Q: The target is ADP-ribose pyrophosphatase from Cytophagales, possibly just one domain of it: MEKQVEVTVSAIIFNSKHEVLLCQSSKWNNQWVIPGGHVEYSEKLEDALKREVLEETGLNVRDISIASLQESIDSDSFHQPRHMLFIDYFCNTDEVDVQLNDEADRFEWVD

The starting design is a 63-residue minibinder: MDRKEKIRELLKIVEKIAEKIGFNGDDGDVSEIINEDNVSDYDESEKKILIAILFSRAKLAQD

Predicted complex (target, then binder):
């Protein structure tokens, strides 16, 4: 049995018009989400953010700053326990050409 | 107030909602909490951002 603290990063990406990028995930019940993912072993937090954003949207981001950190520790009666850190970052992009990978099929810049 | 400051206020709401409903990704629970008028001062795009962050948490927790 392997216990771990899972660290995730998520990106609140602003464009030059101060709009925020949302992506619609067909794999996730067509819900709108922001880009993000798990931090990998031996990976710095900001590198994980840049990697996930680049992989999922094709965008390079700058001006990365923390927006929020939330910790969740599940009480486990039967299933595996989860200890998760959710770190949300503000960041900017000067790029306009969004190239989604398999994680999403639509995107929207919301005003 | 800057857009970032308004989003930080939204993130406080996200934290409270996530503590209440867990990270199971059930659309019904999210809809019920939003309809309790705890976000009445936010426009539709800000509400969409809030909901997207909530579903992002559920997606990340599904492993």
């Amino acid at each position: 049995m392997e216990k771990q603290v899972e660290v995730t990063v998520s990106a609140i990406i602003f464009n030059s018009k101060h709009e925020v990028l949302l992506c619609q995930s067909s794999k996730w019940n067509n819900q709108w989400v922001i880009p993000g993912g798990h931090v990998e072993y031996s990976e710095k937090l900001e590198d994980a953010l840049k990697r996930e954003v680049l992989e999922e949207t094709g965008l390079n981001v700058r001006d990365i700053s923390i927006a929020s950190l939330q910790e969740s520790i599940d009480s486990d009666s039967f299933h595996q326990p989860r200890h998760m850190l959710f770190i949300d970052y503000f960041c900017n992009t000067d790029e306009v050409d969004v190239q989604l990978n398999d994680e999403a099929d639509r995107f929207e810049w919301v005003d | 107030m800057d857009r970032k400051e308004k989003i930080r206020e939204l993130l406080k709401i996200v934290e409270k909602i996530a503590e209440k409903i867990g990270f199971n990704g059930d659309d019904g629970d999210v809809s019920e909490i939003i309809n309790e008028d705890n976000v009445s001062d936010y426009d539709e795009s800000e509400k969409k951002i809030l909901i997207a962050i909530l579903f992002s948490r559920a997606k990340l927790a599904q492993d």

Where does it sit?

A: Mostly on the target's strands. Binder helix 1 lies against target Phe14, Phe90 and Gln70, while helix 3 runs from target Val110 past Leu22 and Val33 to Phe86 and Arg82. The structures and the effects of mutations are all computed predictions, not measurements. Each variant is compared with the reference, the best design so far.

Q: Rate p.Ala52Leu, p.Ile53Asp and p.Gln62Phe as a change to the binder.

A: Very harmful, most likely. No reliable pose is predicted. Binder Ala52 normally nestles against target Leu22, Trp32 and Val33, and Ile53 grazes target Ile12 and Ile34. Extra bulk and a charge may both suit this greasy patch poorly.

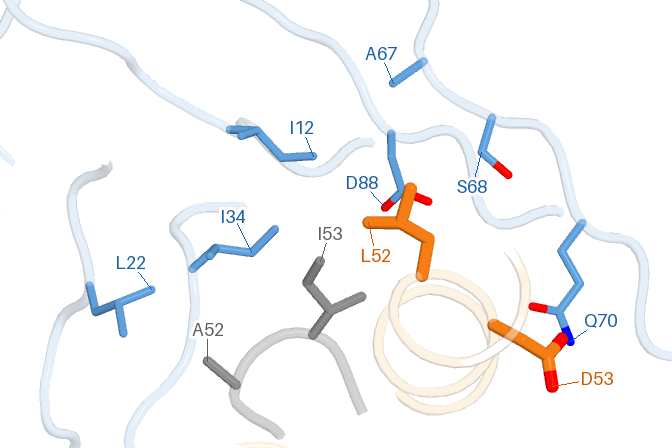
Mutations p.Ala52Leu and p.Ile53Asp overlaid on the earlier pose near target Leu22 and Ile34, with old side chains gray, new ones orange and target residues blue. Here and below, any dashes link polar atoms that lie close in one sampled model; some don't hold up in repeat predictions, and the text doesn't count them.

Q: Gain, loss or no change from p.Phe23Ser, p.Arg57Lys and p.Ala61Asn?

A: A predicted loss. Binder residue 23 gives up its packing on target Ser72 and Phe86. Lys57 keeps the salt bridge to target Asp88 but not arginine's hydrogen bond to Gln70. Asn61 preserves the backbone bond to target Arg82.

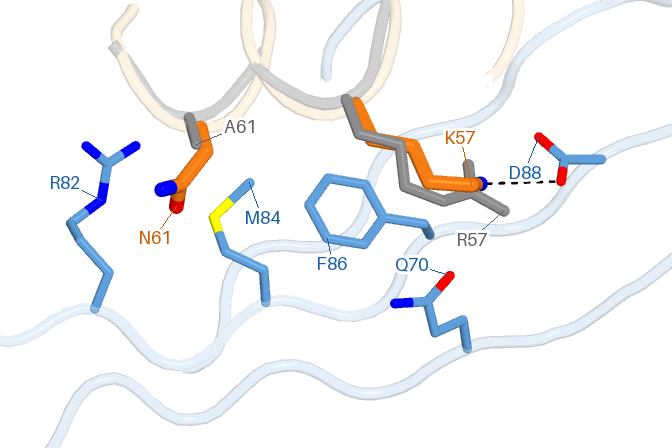
Mutations p.Arg57Lys and p.Ala61Asn near target Gln70, Asp88 and Arg82.

Q: I only have budget for improvements. Does p.Asp27His with p.Arg57Val qualify?

A: It doesn't; predicted binding goes down. Binder His27 drops the hydrogen bond to target Gln31. Val57 still touches target Phe86, but a short hydrocarbon cannot replace arginine's bonds to Gln70 and Asp88.

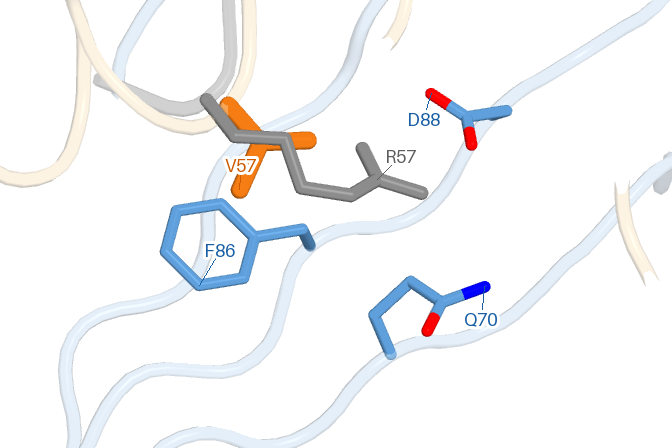
Mutation p.Arg57Val beside target Gln70, Phe86 and Asp88.

Q: Would a variant with p.Lys4Arg, p.Ala52Glu and p.Arg57Gln be preferred?

A: No, the reference is predicted to bind far better. The pose shifts: binder residues 4 and 52 lose steady contact, and Gln57 lands on target Val33. Placing a carboxylate in Ala52's hydrophobic niche may contribute.

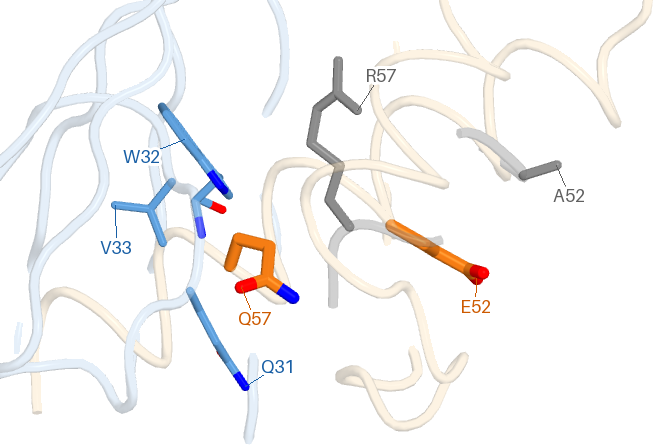
Mutations p.Arg57Gln and p.Ala52Glu near target Trp32 and Val33, with the old binder overlaid on the new pose.

Q: How do p.Ala58Val and p.Gln62Ile rate?

A: Harmful, most likely. Binder residue 58 has no steady contact either way, and Ile62 rests on target Trp28 as glutamine does. Binder Leu60 leaves target Phe86, while Glu15 gains hydrogen bonds, so the contacts offer no clear cause.

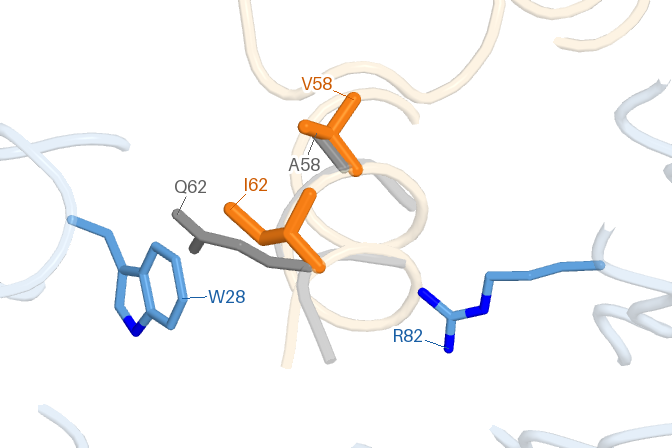
Mutations p.Gln62Ile and p.Ala58Val with target Trp28 and Arg82.

Q: Gain or loss from p.Arg3His and p.Leu11Asp?

A: Loss, by prediction. Binder His3 stays on target Phe14 but lacks arginine's hydrogen bonds to the backbone of His18, Val110 and Asp111. Asp11 trades packing on target Ala67, Ser68 and Asp88 for a hydrogen bond to Ser68, and may be repelled by Asp88.

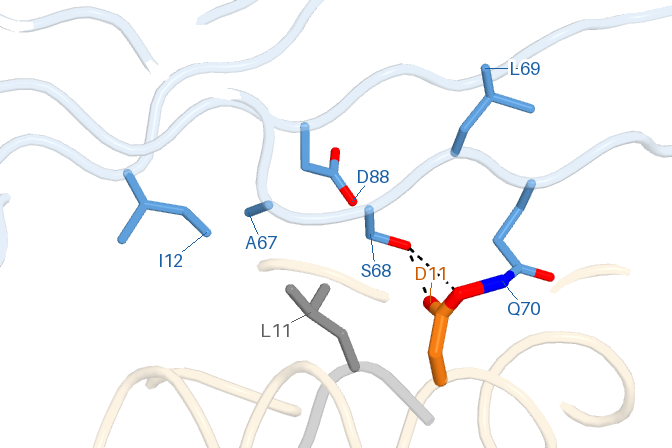
Mutation p.Leu11Asp near target Ala67, Ser68 and Asp88.

Q: Do p.Phe23Tyr, p.Ala52Met and p.Phe55Tyr earn a place in my budget?

A: They don't; modelled binding falls. Binder Tyr23 adds contacts with target Ser75, Ser77 and Phe78, and Tyr55 stays on target Gln31. But Met52 loses target Val33, and binder Lys48 leaves target Leu22 and Trp32, possibly crowded out by methionine.

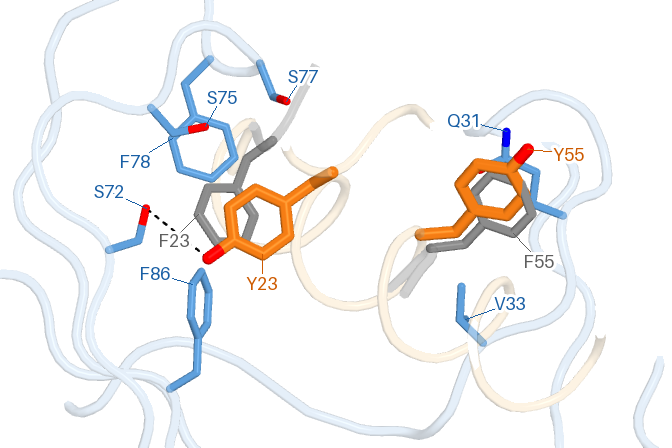
Mutations p.Phe23Tyr and p.Phe55Tyr near target Phe78, Phe86 and Gln31.

Q: Is p.Phe23Val with p.Phe55Tyr preferable to the reference?

A: No; neither is predicted to bind better, so the reference stays. Binder Val23 keeps target Phe86 but loses Ser72, and Tyr55 packs on target Gln31 like phenylalanine. A ring at 23 seems dispensable here.

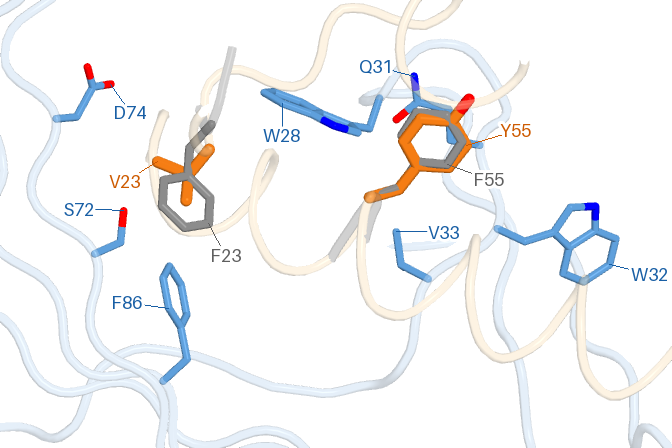
Mutations p.Phe23Val and p.Phe55Tyr near target Phe86 and Gln31.

Q: Rate p.Ser56Tyr with p.Arg57Ala.

A: Very harmful, most likely, with no dependable pose. Binder Ser56 normally hydrogen-bonds to the backbone of target Ile34, where a ring may not fit, and alanine cannot make Arg57's polar bonds.

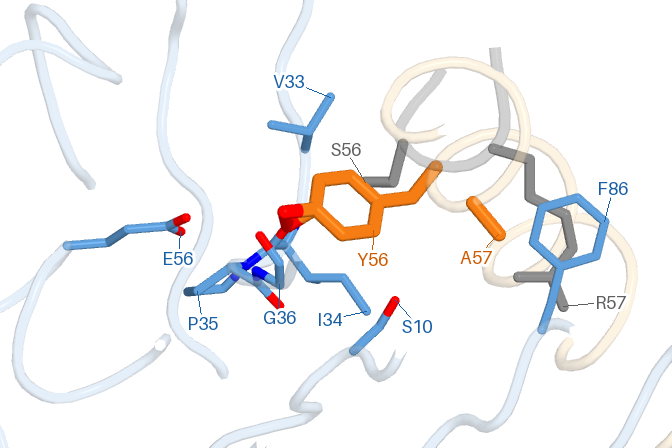
Mutations p.Ser56Tyr and p.Arg57Ala near target Ile34 and Phe86.

Q: Gain, loss or no change from p.Glu15Ala, p.Phe55Leu and p.Arg57Phe?

A: A computed loss. Binder Ala15 hardly reaches target Gln70, while Leu55 retains target Gln31. Phe57 covers target Gln70, Phe86 and Asp88 without a hydrogen bond or salt bridge, suggesting that filling the space is not enough.

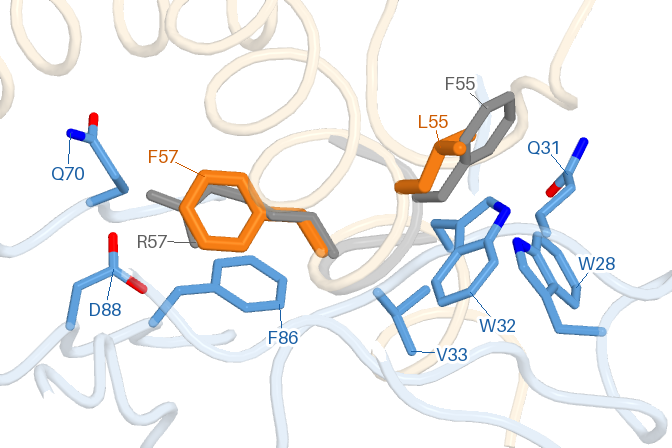
Mutations p.Arg57Phe and p.Phe55Leu near target Phe86, Asp88 and Gln31.

Q: Are p.Ser45Ala and p.Leu60Ile worth paying for?

A: No; expected binding drops. Binder Ala45 lacks the hydroxyl that bonds to the backbone of target Asp111. Ile60, branching closer to the helix than leucine, keeps target Thr8 and Gly37 but exchanges Phe86 for Gly36.

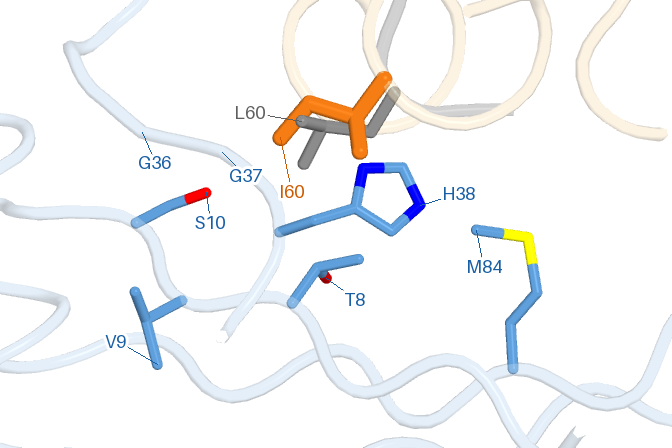
Mutation p.Leu60Ile beside target Thr8, Gly36 and Gly37.

Q: Would p.Ala18Thr, p.Ala52Ile and p.Ala61Arg be preferred?

A: No, the reference binds better in the prediction. Binder Thr18 gains a hydrogen bond to target Gln70, and Arg61 a salt bridge to target Asp74. Ile52 keeps alanine's partners, but binder Lys48 loses target Leu22 and Trp32, and Ser45 its hydrogen bond. Bulk at 52 may again disturb its neighbours.

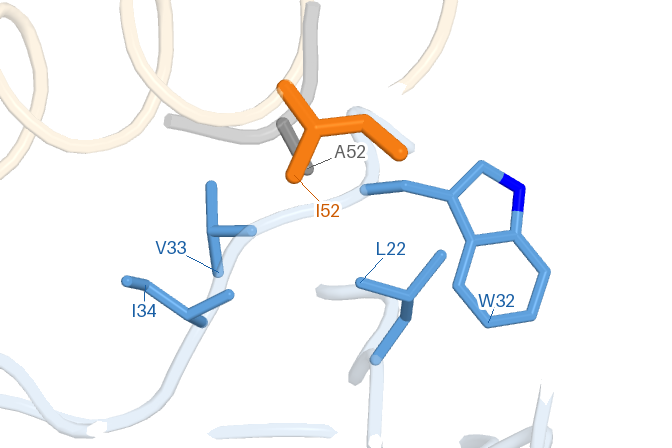
Mutation p.Ala52Ile against target Leu22, Trp32 and Val33.

Q: How would you rate p.Glu15Ile, p.Ala18Leu and p.Asp63Ser?

A: Beneficial, most likely, and this becomes the reference. Binder Ile15 packs on target Gln70 as glutamate does, Leu18 only brushes it, and Ser63 skims target His38 but no longer Arg82. Shedding negative charge might help against an acidic target, but the contacts don't explain the gain.

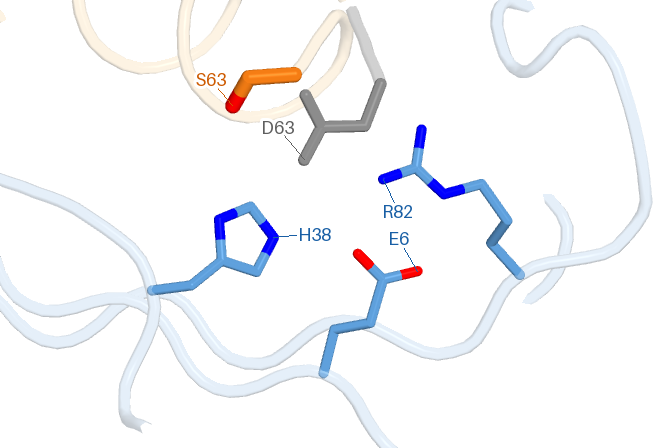
Mutation p.Asp63Ser near target His38 and Arg82.

Q: Gain or loss from p.Phe23Ile, p.Ala52Val and p.Phe55Tyr?

A: A predicted loss. In this reference, binder Phe23 reaches target Ser72, Ser75, Ser77, Phe78 and Phe86; isoleucine keeps only Phe86. Val52 and Tyr55 retain their partners, but binder Ile49 loses target Val20, perhaps nudged by the valine at 52.

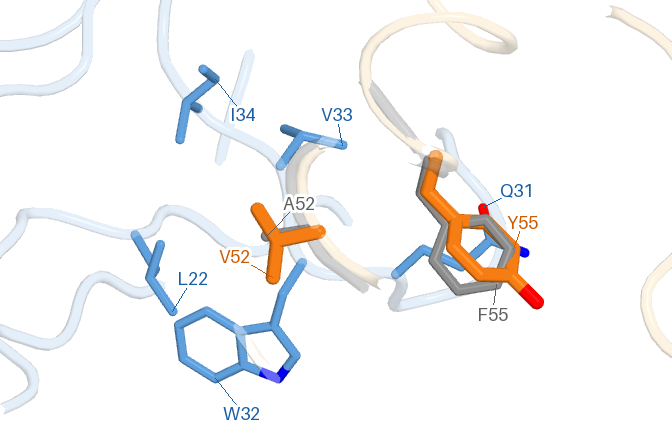
Mutations p.Ala52Val and p.Phe55Tyr near target Leu22, Val33 and Gln31.

Q: Does p.Ser56Asn with p.Ala61Lys qualify for my budget?

A: It qualifies; predicted binding goes up, making this the reference. Binder Asn56 swaps the backbone bond to target Ile34 for a hydrogen bond to Ser10, and packs on Val33 and Ile34. Lys61 keeps the backbone bond to target Arg82 and trades Phe78 for Met84 and Phe86, which suit its long hydrocarbon stem. Binder Ile53 also settles onto target Ile34. Either mutation could be responsible.

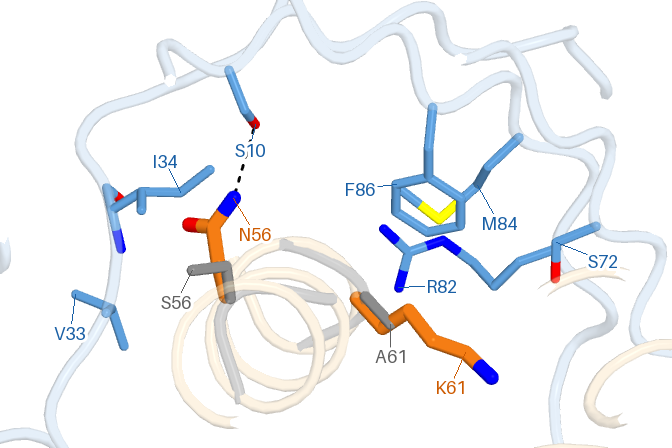
Mutations p.Ala61Lys and p.Ser56Asn near target Met84, Phe86 and Ser10.

Q: Would p.Arg8Ile with p.Lys61Ala be preferred?

A: No, the reference is expected to bind far better. Binder Ile8 keeps target Phe90 but cannot make arginine's hydrogen bond to the Ile66 backbone. Ala61 returns to target Phe78, abandoning Met84 and Phe86. Binder Lys4 also loses its bond to target Asn92.

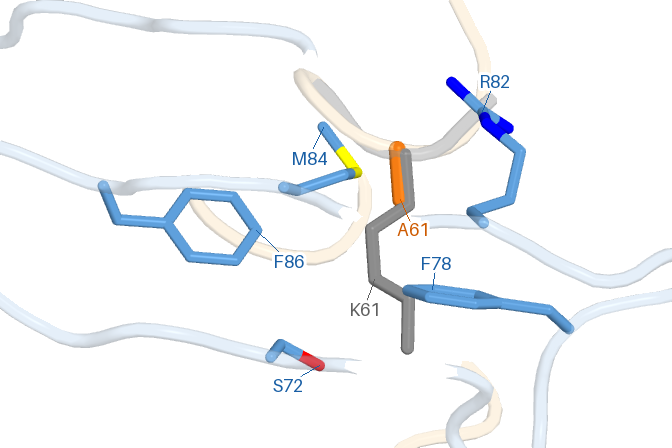
Mutation p.Lys61Ala near target Phe78, Met84 and Phe86.

Q: Rate p.Lys4Glu with p.Leu11Ala.

A: Very harmful, most likely. Binder Glu4 reverses the charge, keeping target Phe14 but exchanging Phe90 and Asn92 for a hydrogen bond to His18. Ala11 touches target Phe90 instead of Ser68, and binder Ile53 loses target Ile12 and Ile34. Helix 1 may help seat helix 3.

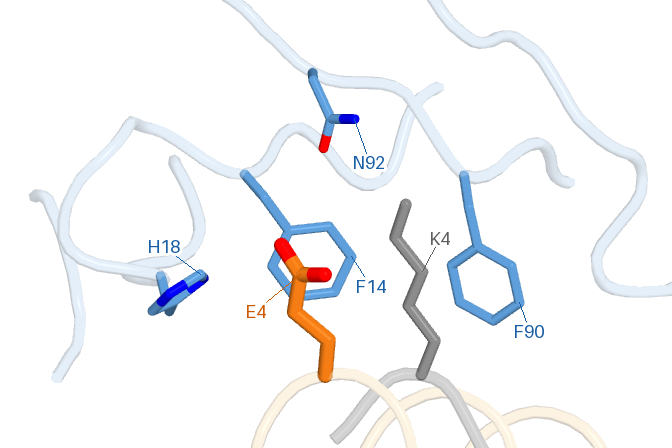
Mutation p.Lys4Glu among target Phe14, His18, Phe90 and Asn92.

Q: Which design comes out best?

A: The one carrying p.Glu15Ile, p.Ala18Leu, p.Ser56Asn, p.Ala61Lys and p.Asp63Ser. It has a confidently modelled interface and is predicted to bind far better than the start: MDRKEKIRELLKIVIKILEKIGFNGDDGDVSEIINEDNVSDYDESEKKILIAILFNRAKLKQS

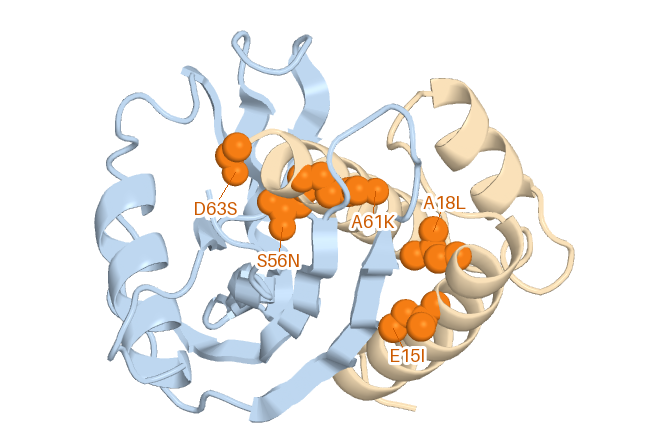
The final complex, with the target pale blue, the binder pale orange and side chains that differ from the start as orange spheres.

Q: What does this target want from a binder?

A: On helix 1, the predictions favor long, basic Arg3, Lys4 and Arg8, which pack on target Phe14 or Phe90 and donate hydrogen bonds, along with hydrophobic Leu11 and Ile15 over target Ser68 and Gln70.

On helix 3, they favor hydrophobic Ile49 and Ile53 around a small Ala52, facing target Val20, Ile12 and Leu22. Modest, polar Asn56 reaches target Ser10, while Leu60 and Lys61 cover target Phe86. Binder Arg57 pairs with target Asp88 and Gln70, and the untested Lys48 and Lys59 with target Glu108 and Glu103.

They disfavor replacing Arg57, enlarging Ala52, a ring at 56, and acids at binder positions 4, 11, 52 and 53. Every variant combines mutations, so these single-position preferences remain inferences.